# An antibody Fv against the acidic strands of a Peribacillus protein

The most distinctive residue of this site is an aspartate on a β-strand, which the starting antibody meets with a pair of arginines. It belongs to a cytosolic protein from Peribacillus, possibly a single domain of it, whose surrounding strands and loops mix further acids with small hydroxyl and hydrophobic side chains. All structures and binding changes here are computed, not measured.

Target sequence: MGFFSSFLKRFDSQVETGDHNPDDRLKTRYYKADLRKVLHEIESVLKKKGAVIGNVSAEHGELSATIKTPVNAFVVASIVTVRPFETALDFTVSTEMKRITGNYNVLADLIHSLYLEIDGKVPVIK

Starting Fv: VH: QVQLQQSGPELVRPGASVKMSCKASGYTFTLGRLHWVKQRPGQALEWIGMIRTGVGATTLNQKFRGKATLNVDKSSNTAYMQLSSLTSEDSAVYYCARKDQGLHYWGQGTTLTVSS VL: DIQMTQSPASLSASVGETVTITCRASENIFMMLTWYQQKQGKSPQLLVYNRNKLMEGVPSRFSGSGSGTQFSLKINSLQPEDFGGYFCQHNLLKRSTFGGGTKLEVK

Folding the sequences together gives this model.
């Protein structure tokens, strides 16, 4: 990725996690729990941060929320059962705020803080 | 440069099964979510499902449960979709697509014709 | 599941005109709406993501707007290459539904 492409990525308004994301803050986390437990804890963590919960679907393994701090952002959690008691958790976070320093790091830090909170409540596999 | 190369056209009889492939290059295959989309001639796009290529976990459109099965072979960077119990309603072009900020990268499509 | 209602199904217009295509979701999808263009016999191409973000290389005459349940794609000053199919899609991370499509025809 060239300098110009790297610079423009900093202003991206959406950040997503993935299994082999080069940014450690954004690597998919796996938990030793069933889907419903992980979903419940995500909802709890988001509510504690003052988020307004939107759609919640255990059937589809999805939860959406709007959060105002540290930035105005739309958060979507994706929860997938890999095998019994092994559950993958992913996030997509987006914002319409424009920042002089860009949005990437603020959104990545938000995701990382959500993972750290959940890690304290649900056993992490990796 | 991301590329998705799909297998060639298939002509099959009703009741058979078919397995089509989508070979990925130009990115780390295990980092993504790969989607499958159906389009009958002159009709809308229809989402079939998604597979997390790193772990093999899938999410299917309820309409395609029992019809479509999604798999991956990580060693060959290839995703597969099997369609079973074929009927004329399954005749369509099938696309694989990689999600980035939407379905950004598309395969060229595999045409399936189910004919008596 | 979330239903996506796209309108109109068919639209005739001349080069230079401005057109608007709409998409309505049965539930709040916030900003998670994507627009695609599909030319006859070709794979779909991503035009707009997150309701109003243009993909690289998409001309500025395209614009997306809306939020919640109501969304629009506007094409100012139509060019010959803009005729074809257009589809909206909601995408709440791993779940997805497409709208029924709009066929944009010359004249």
């Amino acid at each position: 990725m060239g300098f110009f492409s790297s610079f423009l990525k900093r202003f991206d308004s959406q950040v997503e996690t993935g299994d082999h994301n080069p940014d450690d803050r954004l690597k998919t986390r796996y938990y030793k729990a069933d889907l419903r437990k992980v979903l419940h804890e995500i909802e709890s963590v988001l509510k504690k941060k003052g988020a307004v919960i939107g759609n919640v679907s255990a059937e589809h393994g999805e939860l959406s929320a709007t959060i105002k701090t540290p930035v105005n952002a739309f958060v979507v959690a994706s929860i997938v059962t890999v095998r019994p008691f092994e559950t993958a958790l992913d996030f997509t976070v987006s914002t319409e705020m424009k920042r002089i320093t860009g949005n990437y790091n603020v959104l990545a830090d938000l995701i990382h803080s959500l993972y750290l909170e959940i890690d304290g409540k649900v056993p992490v596999i990796k | 440069q991301v590329q998705l190369q799909q297998s060639g056209p298939e002509l099959v009889r009703p009741g058979a099964s078919v397995k089509m492939s989508c070979k990925a290059s130009g990115y780390t295959f295990t980092l993504g979510r790969l989607h499958w989309v159906k389009q009958r001639p002159g009709q809308a796009l229809e989402w079939i499902g998604m597979i997390r290529t790193g772990v093999g976990a899938t999410t299917l459109n309820q309409k395609f449960r029992g019809k479509a099965t999604l798999n991956v072979d990580k060693s060959s960077n290839t995703a597969y979709m099997q369609l079973s119990s074929l009927t004329s309603e399954d005749s369509a072009v099938y696309y694989c697509a990689r999600k980035d900020q939407g379905l950004h990268y598309w395969g060229q499509g595999t045409t399936l014709t189910v004919s008596s | 599941d979330i239903q996506m209602t796209q309108s109109p199904a068919s639209l005739s217009a001349s080069v230079g005109e401005t057109v608007t295509i709409t998409c309505r979701a049965s539930e709040n999808i916030f900003m998670m709406l994507t627009w695609y263009q599909q030319k006859q016999g070709k794979s779909p191409q991503l035009l707009v993501y997150n309701r109003n973000k243009l993909m690289e290389g998409v001309p500025s005459r395209f614009s997306g707007s809306g939020s919640g349940t109501q969304f629009s794609l506007k094409i100012n000053s139509l060019q010959p290459e803009d005729f074809g199919g257009y589809f909206c899609q909601h995408n709440l991370l791993k779940r997805s539904t497409f709208g029924g499509g709009t066929k944009l025809e010359v004249k």

Numbering runs sequentially along each chain, not by an antibody scheme. Binder residues are marked heavy or light, and the rest are the target's. Each step is made on the reference, the best design so far.

At the outset, heavy R33 and heavy R52 form salt bridges with that aspartate, D90, and the latter also reaches D19. The light chain sets CDR-L1 against F74 and E96, and lays CDR-L3 across H60, E62 and the strand carrying S78.

## The second loops and the F74 patch

With heavy V55->F + light N50->L in place, predicted binding falls. In the reference, the valine rests against target Y30 and V82, and the asparagine hydrogen-bonds to Q14. The variant cannot be placed reliably, so crowding by the ring and loss of the polar bond are only possible explanations.

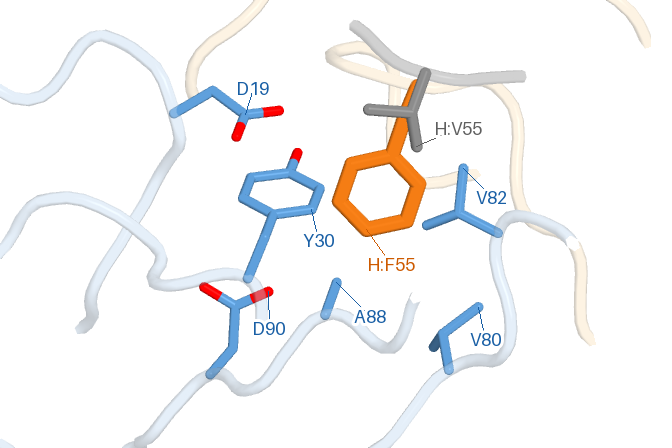
Heavy V55->F near target Y30, V80 and V82, with the old side chain gray, the new one orange and target residues blue. Only one of the repeated predictions is pictured each time, with dashes for its possible hydrogen bonds; the text goes by what most predictions agree on, which may be fewer bonds.

Relative to the reference, light F30->G is predicted to bind about the same. Removing this CDR-L1 ring nearly abolishes its contact with F74. Meanwhile light L92 gains packing against E62 and light L93 against D90, which may compensate. Level results like this leave the reference unchanged.

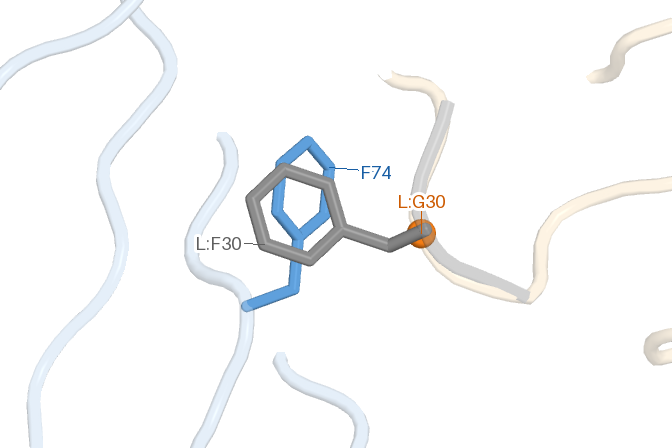
Light F30->G beside target F74, with the old binder laid onto the new pose.

The next step makes two swaps, heavy R33->Q + light N28->Q, and the computed outcome is no real change. The heavy glutamine gives up the salt bridge to D90, while the light one only grazes F74. That bridge appears dispensable here, perhaps because D90 has another partner in heavy R52.

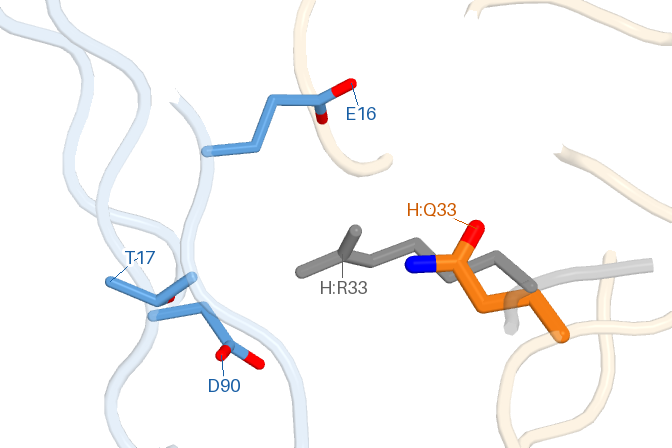
Heavy R33->Q with target E16, T17 and D90.

With light F30->H + light M32->V, modelled binding stays level. Both positions lean on F74 before and after, suggesting that this phenylalanine accepts neighbours of quite different shape and polarity.

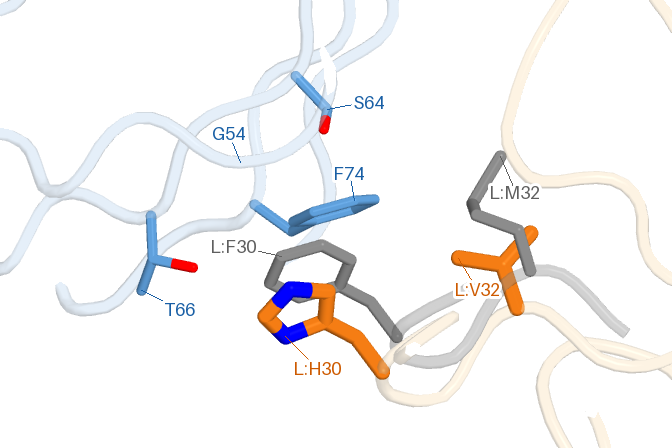
Light F30->H + light M32->V near target S64, T66 and F74.

## CDR-L1, CDR-L3 and the central strands

Against the reference, still the starting design, light M31->I + light K94->N is expected to bind better. The isoleucine keeps the methionine's packing on E96. In CDR-L3, the lysine bonded to the backbone of H60 and I79; the asparagine bonds to the backbone of H60 and G61, to S78 and, through its own backbone, to E62. A short amide that both donates and accepts hydrogen bonds plausibly suits this polar spot. Light F30 also spreads onto target S94, T95 and E96. Neither swap can take sole credit, and both are carried forward.

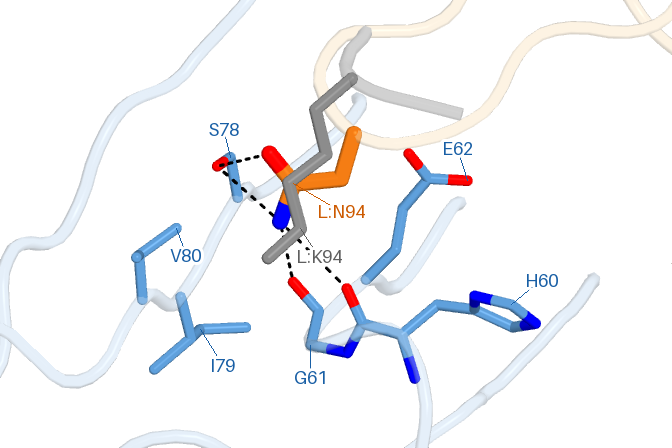
Light K94->N among target H60, G61, E62 and S78.

Two neighbours change next, light F30->I + light I31->S, and the prediction is a decline. The new isoleucine holds only F74, where the ring also covered target S94 through E96. The serine trades packing on E96 for a hydrogen bond to target S94. The pose shifts and light M32 leaves F74, so the smaller pair may seat the loop less well.

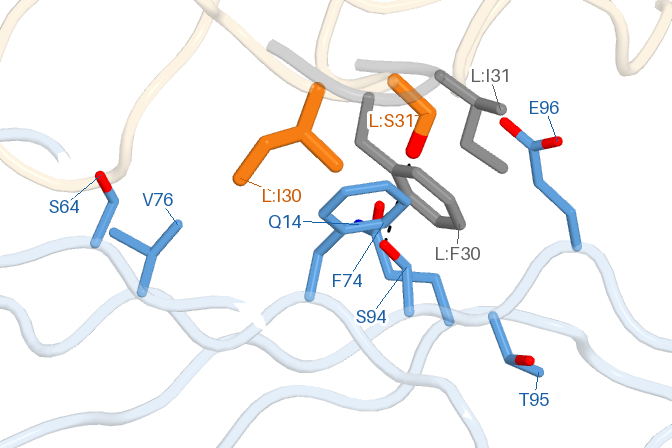
Light F30->I + light I31->S with target F74, S94, T95 and E96.

With heavy R33->Y + light R95->P in place, predicted binding falls steeply. The swaps remove salt bridges to D90 and E62 respectively, and no trustworthy pose emerges. Light R95 also engaged N55 and H60 and used its backbone to bond to E62, whereas proline has neither a charge nor a backbone NH. The earlier tolerance of glutamine at heavy 33 casts suspicion on the proline, but a bulky tyrosine could do its own damage.

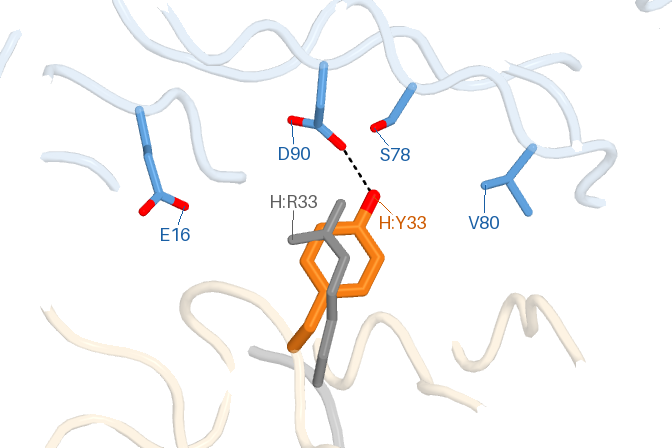
Heavy R33->Y near target E16, S78, V80 and D90.

Relative to the reference, light F30->H alone is predicted to bind better. Histidine keeps a flat ring against target F74, S94 and T95, and adds a hydrogen bond to S94 that a phenyl ring cannot make. Light M32 and light N50 also gain packing on Q14. The same swap was neutral alongside light M32->V in the starting design, so its benefit seems to depend on its surroundings. It joins the reference.

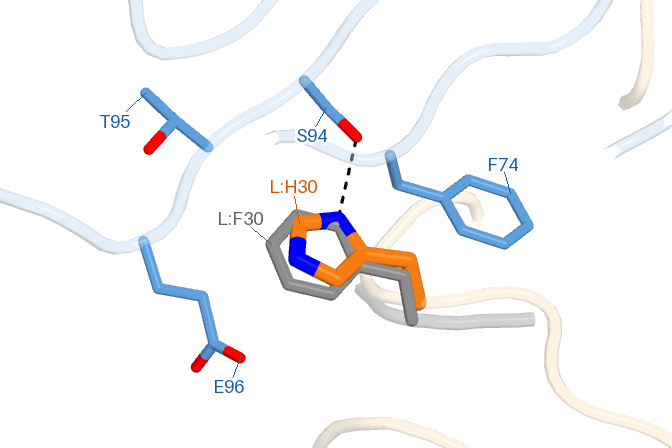
Light F30->H beside target F74, S94, T95 and E96.

The adjacent position changes, light I29->R, and the computed result is a large decline. The isoleucine hardly reached F74; the arginine lies against N55, while light H30 loses its hold on target S94 and T95. A hydrophobic residue here usually anchors CDR-L1 from within, so a long, charged one probably unseats the loop.

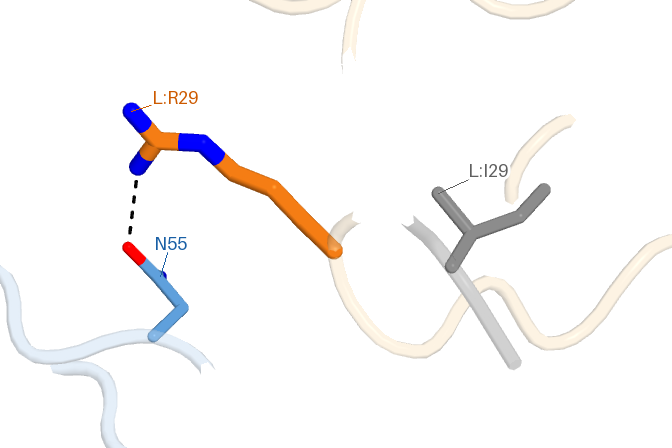
Light I29->R and target N55, with the old binder laid onto the new pose.

With light N94->T, expected binding stays level. Threonine keeps the hydrogen bond to S78 but drops those to the backbone of H60 and G61, suggesting that a small polar group reaching S78 is sufficient. The reference retains asparagine.

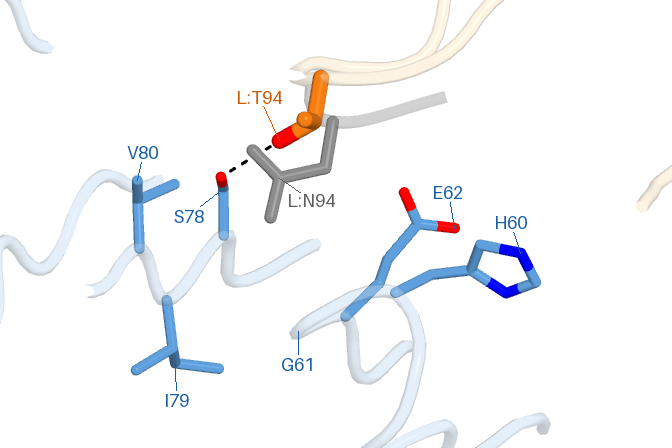
Light N94->T among target H60, G61, E62 and S78.

## The D19 loop and the glutamates facing CDR-L3

Compared with the reference, heavy F29->I + heavy G54->S is predicted to bind better. Heavy 29 makes no lasting target contact in either form. In CDR-H2, serine packs against D19 and hydrogen-bonds to it, where glycine had no stable contact. A hydroxyl beside an aspartate is the visible explanation, although an internal effect of the isoleucine cannot be excluded. Both swaps are kept.

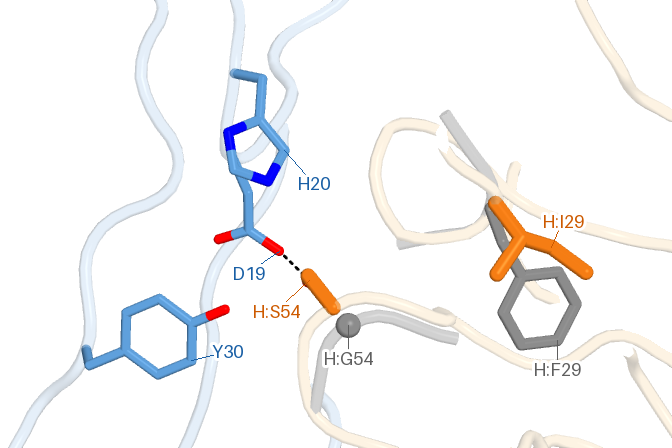
Heavy G54->S + heavy F29->I with target D19, H20 and Y30.

The light chain then takes H30->G + L92->T, and modelled binding is essentially unchanged. Glycine surrenders the histidine's bond to target S94 and most of its packing. Threonine lets go of V76 but adds a hydrogen bond to E62, and the heavy-chain arginines rearrange their contacts. Gains and losses may cancel, and neither swap is retained.

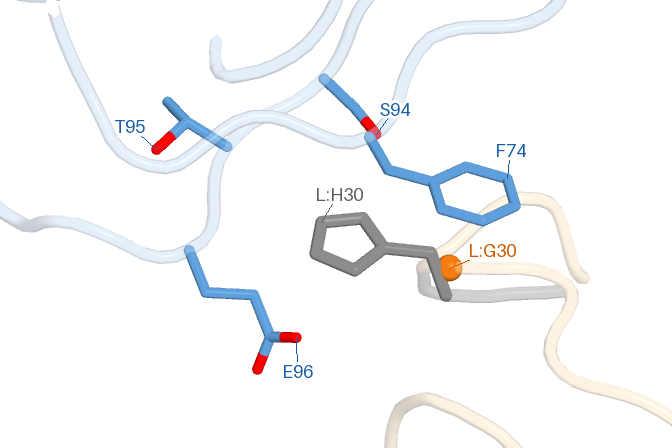
Light H30->G beside target F74, S94, T95 and E96.

With heavy T30->E + light L93->R in place, predicted binding holds steady. The arginine forms salt bridges with E16 and D90, acids against which leucine merely packed. On the heavy side, the backbone hydrogen bond from position 30 to H20 disappears. That loss, or the cost of stripping water from the charges, may offset the new bridges.

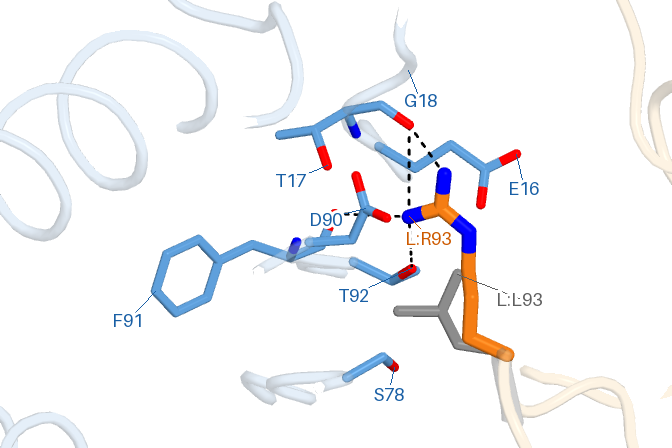
Light L93->R among target E16, T17, S78, D90 and F91.

Relative to the reference, heavy S54->T + light I29->L is expected to bind about the same. Threonine preserves the bond and packing at D19, and leucine skims F74 as isoleucine did. Both swaps conserve the local chemistry, and neither is adopted.

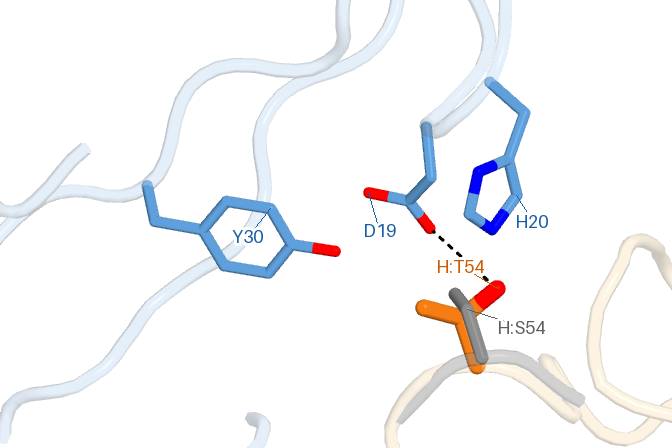
Heavy S54->T near target D19, H20 and Y30.

CDR-L3 receives light L92->T + light L93->N, and the computed outcome is an improvement. Threonine hydrogen-bonds to E62 while keeping contact with V76. Asparagine gives up much of the leucine's packing but stays on S78 and bonds to E16, as heavy R33 loses its bridge to that glutamate. Neutral hydrogen-bond donors plausibly suit these acids better than leucines do. Neither swap is tested alone, and the pair enters the reference.

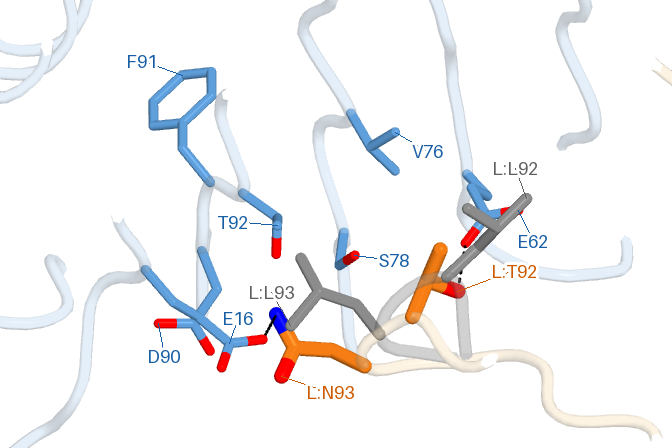
Light L92->T + light L93->N with target E16, E62, V76 and S78.

## CDR-H3 and the edge around Q14

With heavy K99->R + heavy Q101->R, modelled binding stays level. Heavy R99 reproduces the lysine's salt bridge to E16, while heavy R101 finds no regular partner where glutamine had brushed D12. Light N93 also loses its bond to E16. The added charge seems to buy nothing, and the reference stands.

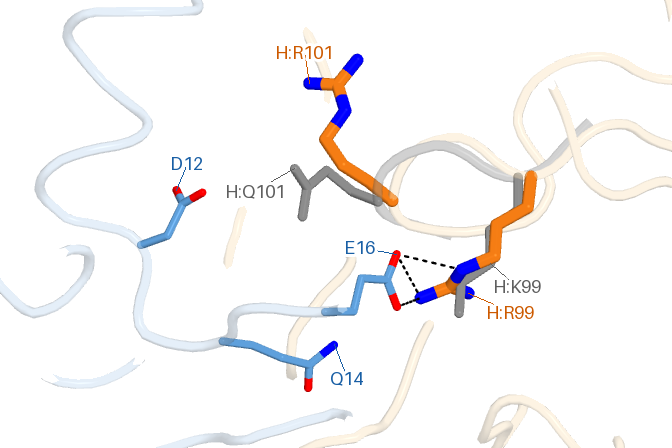
Heavy K99->R + heavy Q101->R near target D12, Q14 and E16.

Against the reference, light I31->F + light N50->P is predicted to bind worse. Phenylalanine adds T95 to the packing on target S94 and E96, but proline abandons Q14. Light H30 no longer packs against target S94, and heavy T30 loses its bond to H20, though new salt bridges form elsewhere. Crowding in CDR-L1 or a constrained CDR-L2 backbone could be responsible.

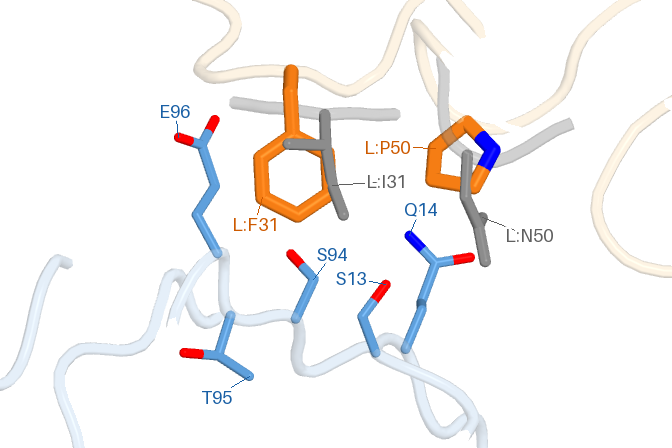
Light I31->F + light N50->P with target Q14, S94, T95 and E96.

## The whole interface

The best design carries heavy F29->I + G54->S and light F30->H + M31->I + L92->T + L93->N + K94->N. It is predicted to bind far better than the start, with a confidently modelled interface.

Its sequence: VH: QVQLQQSGPELVRPGASVKMSCKASGYTITLGRLHWVKQRPGQALEWIGMIRTSVGATTLNQKFRGKATLNVDKSSNTAYMQLSSLTSEDSAVYYCARKDQGLHYWGQGTTLTVSS VL: DIQMTQSPASLSASVGETVTITCRASENIHIMLTWYQQKQGKSPQLLVYNRNKLMEGVPSRFSGSGSGTQFSLKINSLQPEDFGGYFCQHNTNNRSTFGGGTKLEVK

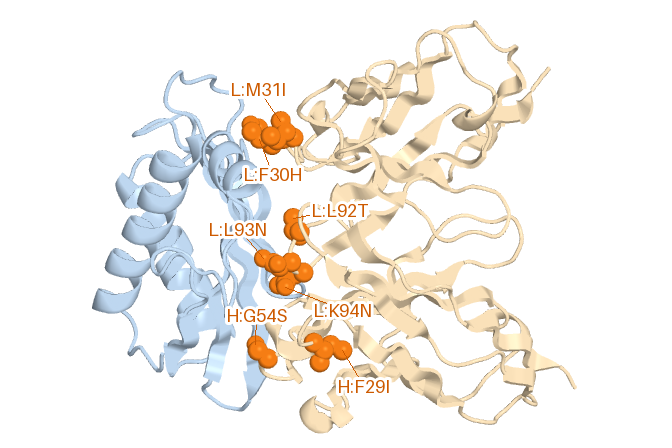
The whole final complex, with the target pale blue, the binder pale orange and side chains that differ from the start as orange spheres.

The predictions favor a binder that meets this target's acids with a few well-placed charges and several compact polar groups. Heavy R33 and R52 pair with target D90, heavy K99 with E16, light R51 with E96 and light R95 with E62, although heavy 33 tolerates glutamine. Around them, the favored designs have a small hydroxyl at heavy 54 for D19, threonine at light 92 for E62, asparagine at light 93 for E16, and asparagine or threonine at light 94 for S78. Most of these arrive in pairs, so their individual roles remain inferred.

For packing, the favored designs keep heavy V55 against target Y30 and V82, and CDR-L1 across target F74 and S94 through E96. Histidine helps at light 30 in a suitable setting, without being indispensable, and light 29 is best kept aliphatic. Extra arginines at light 93 or heavy 101 bring no predicted gain in the pairs tried. The predictions argue most strongly against arginine at light 29 and against tyrosine at heavy 33 combined with proline at light 95. They also disfavor isoleucine at light 30 with serine at light 31, and both pairs that replace light N50, the small amide facing Q14.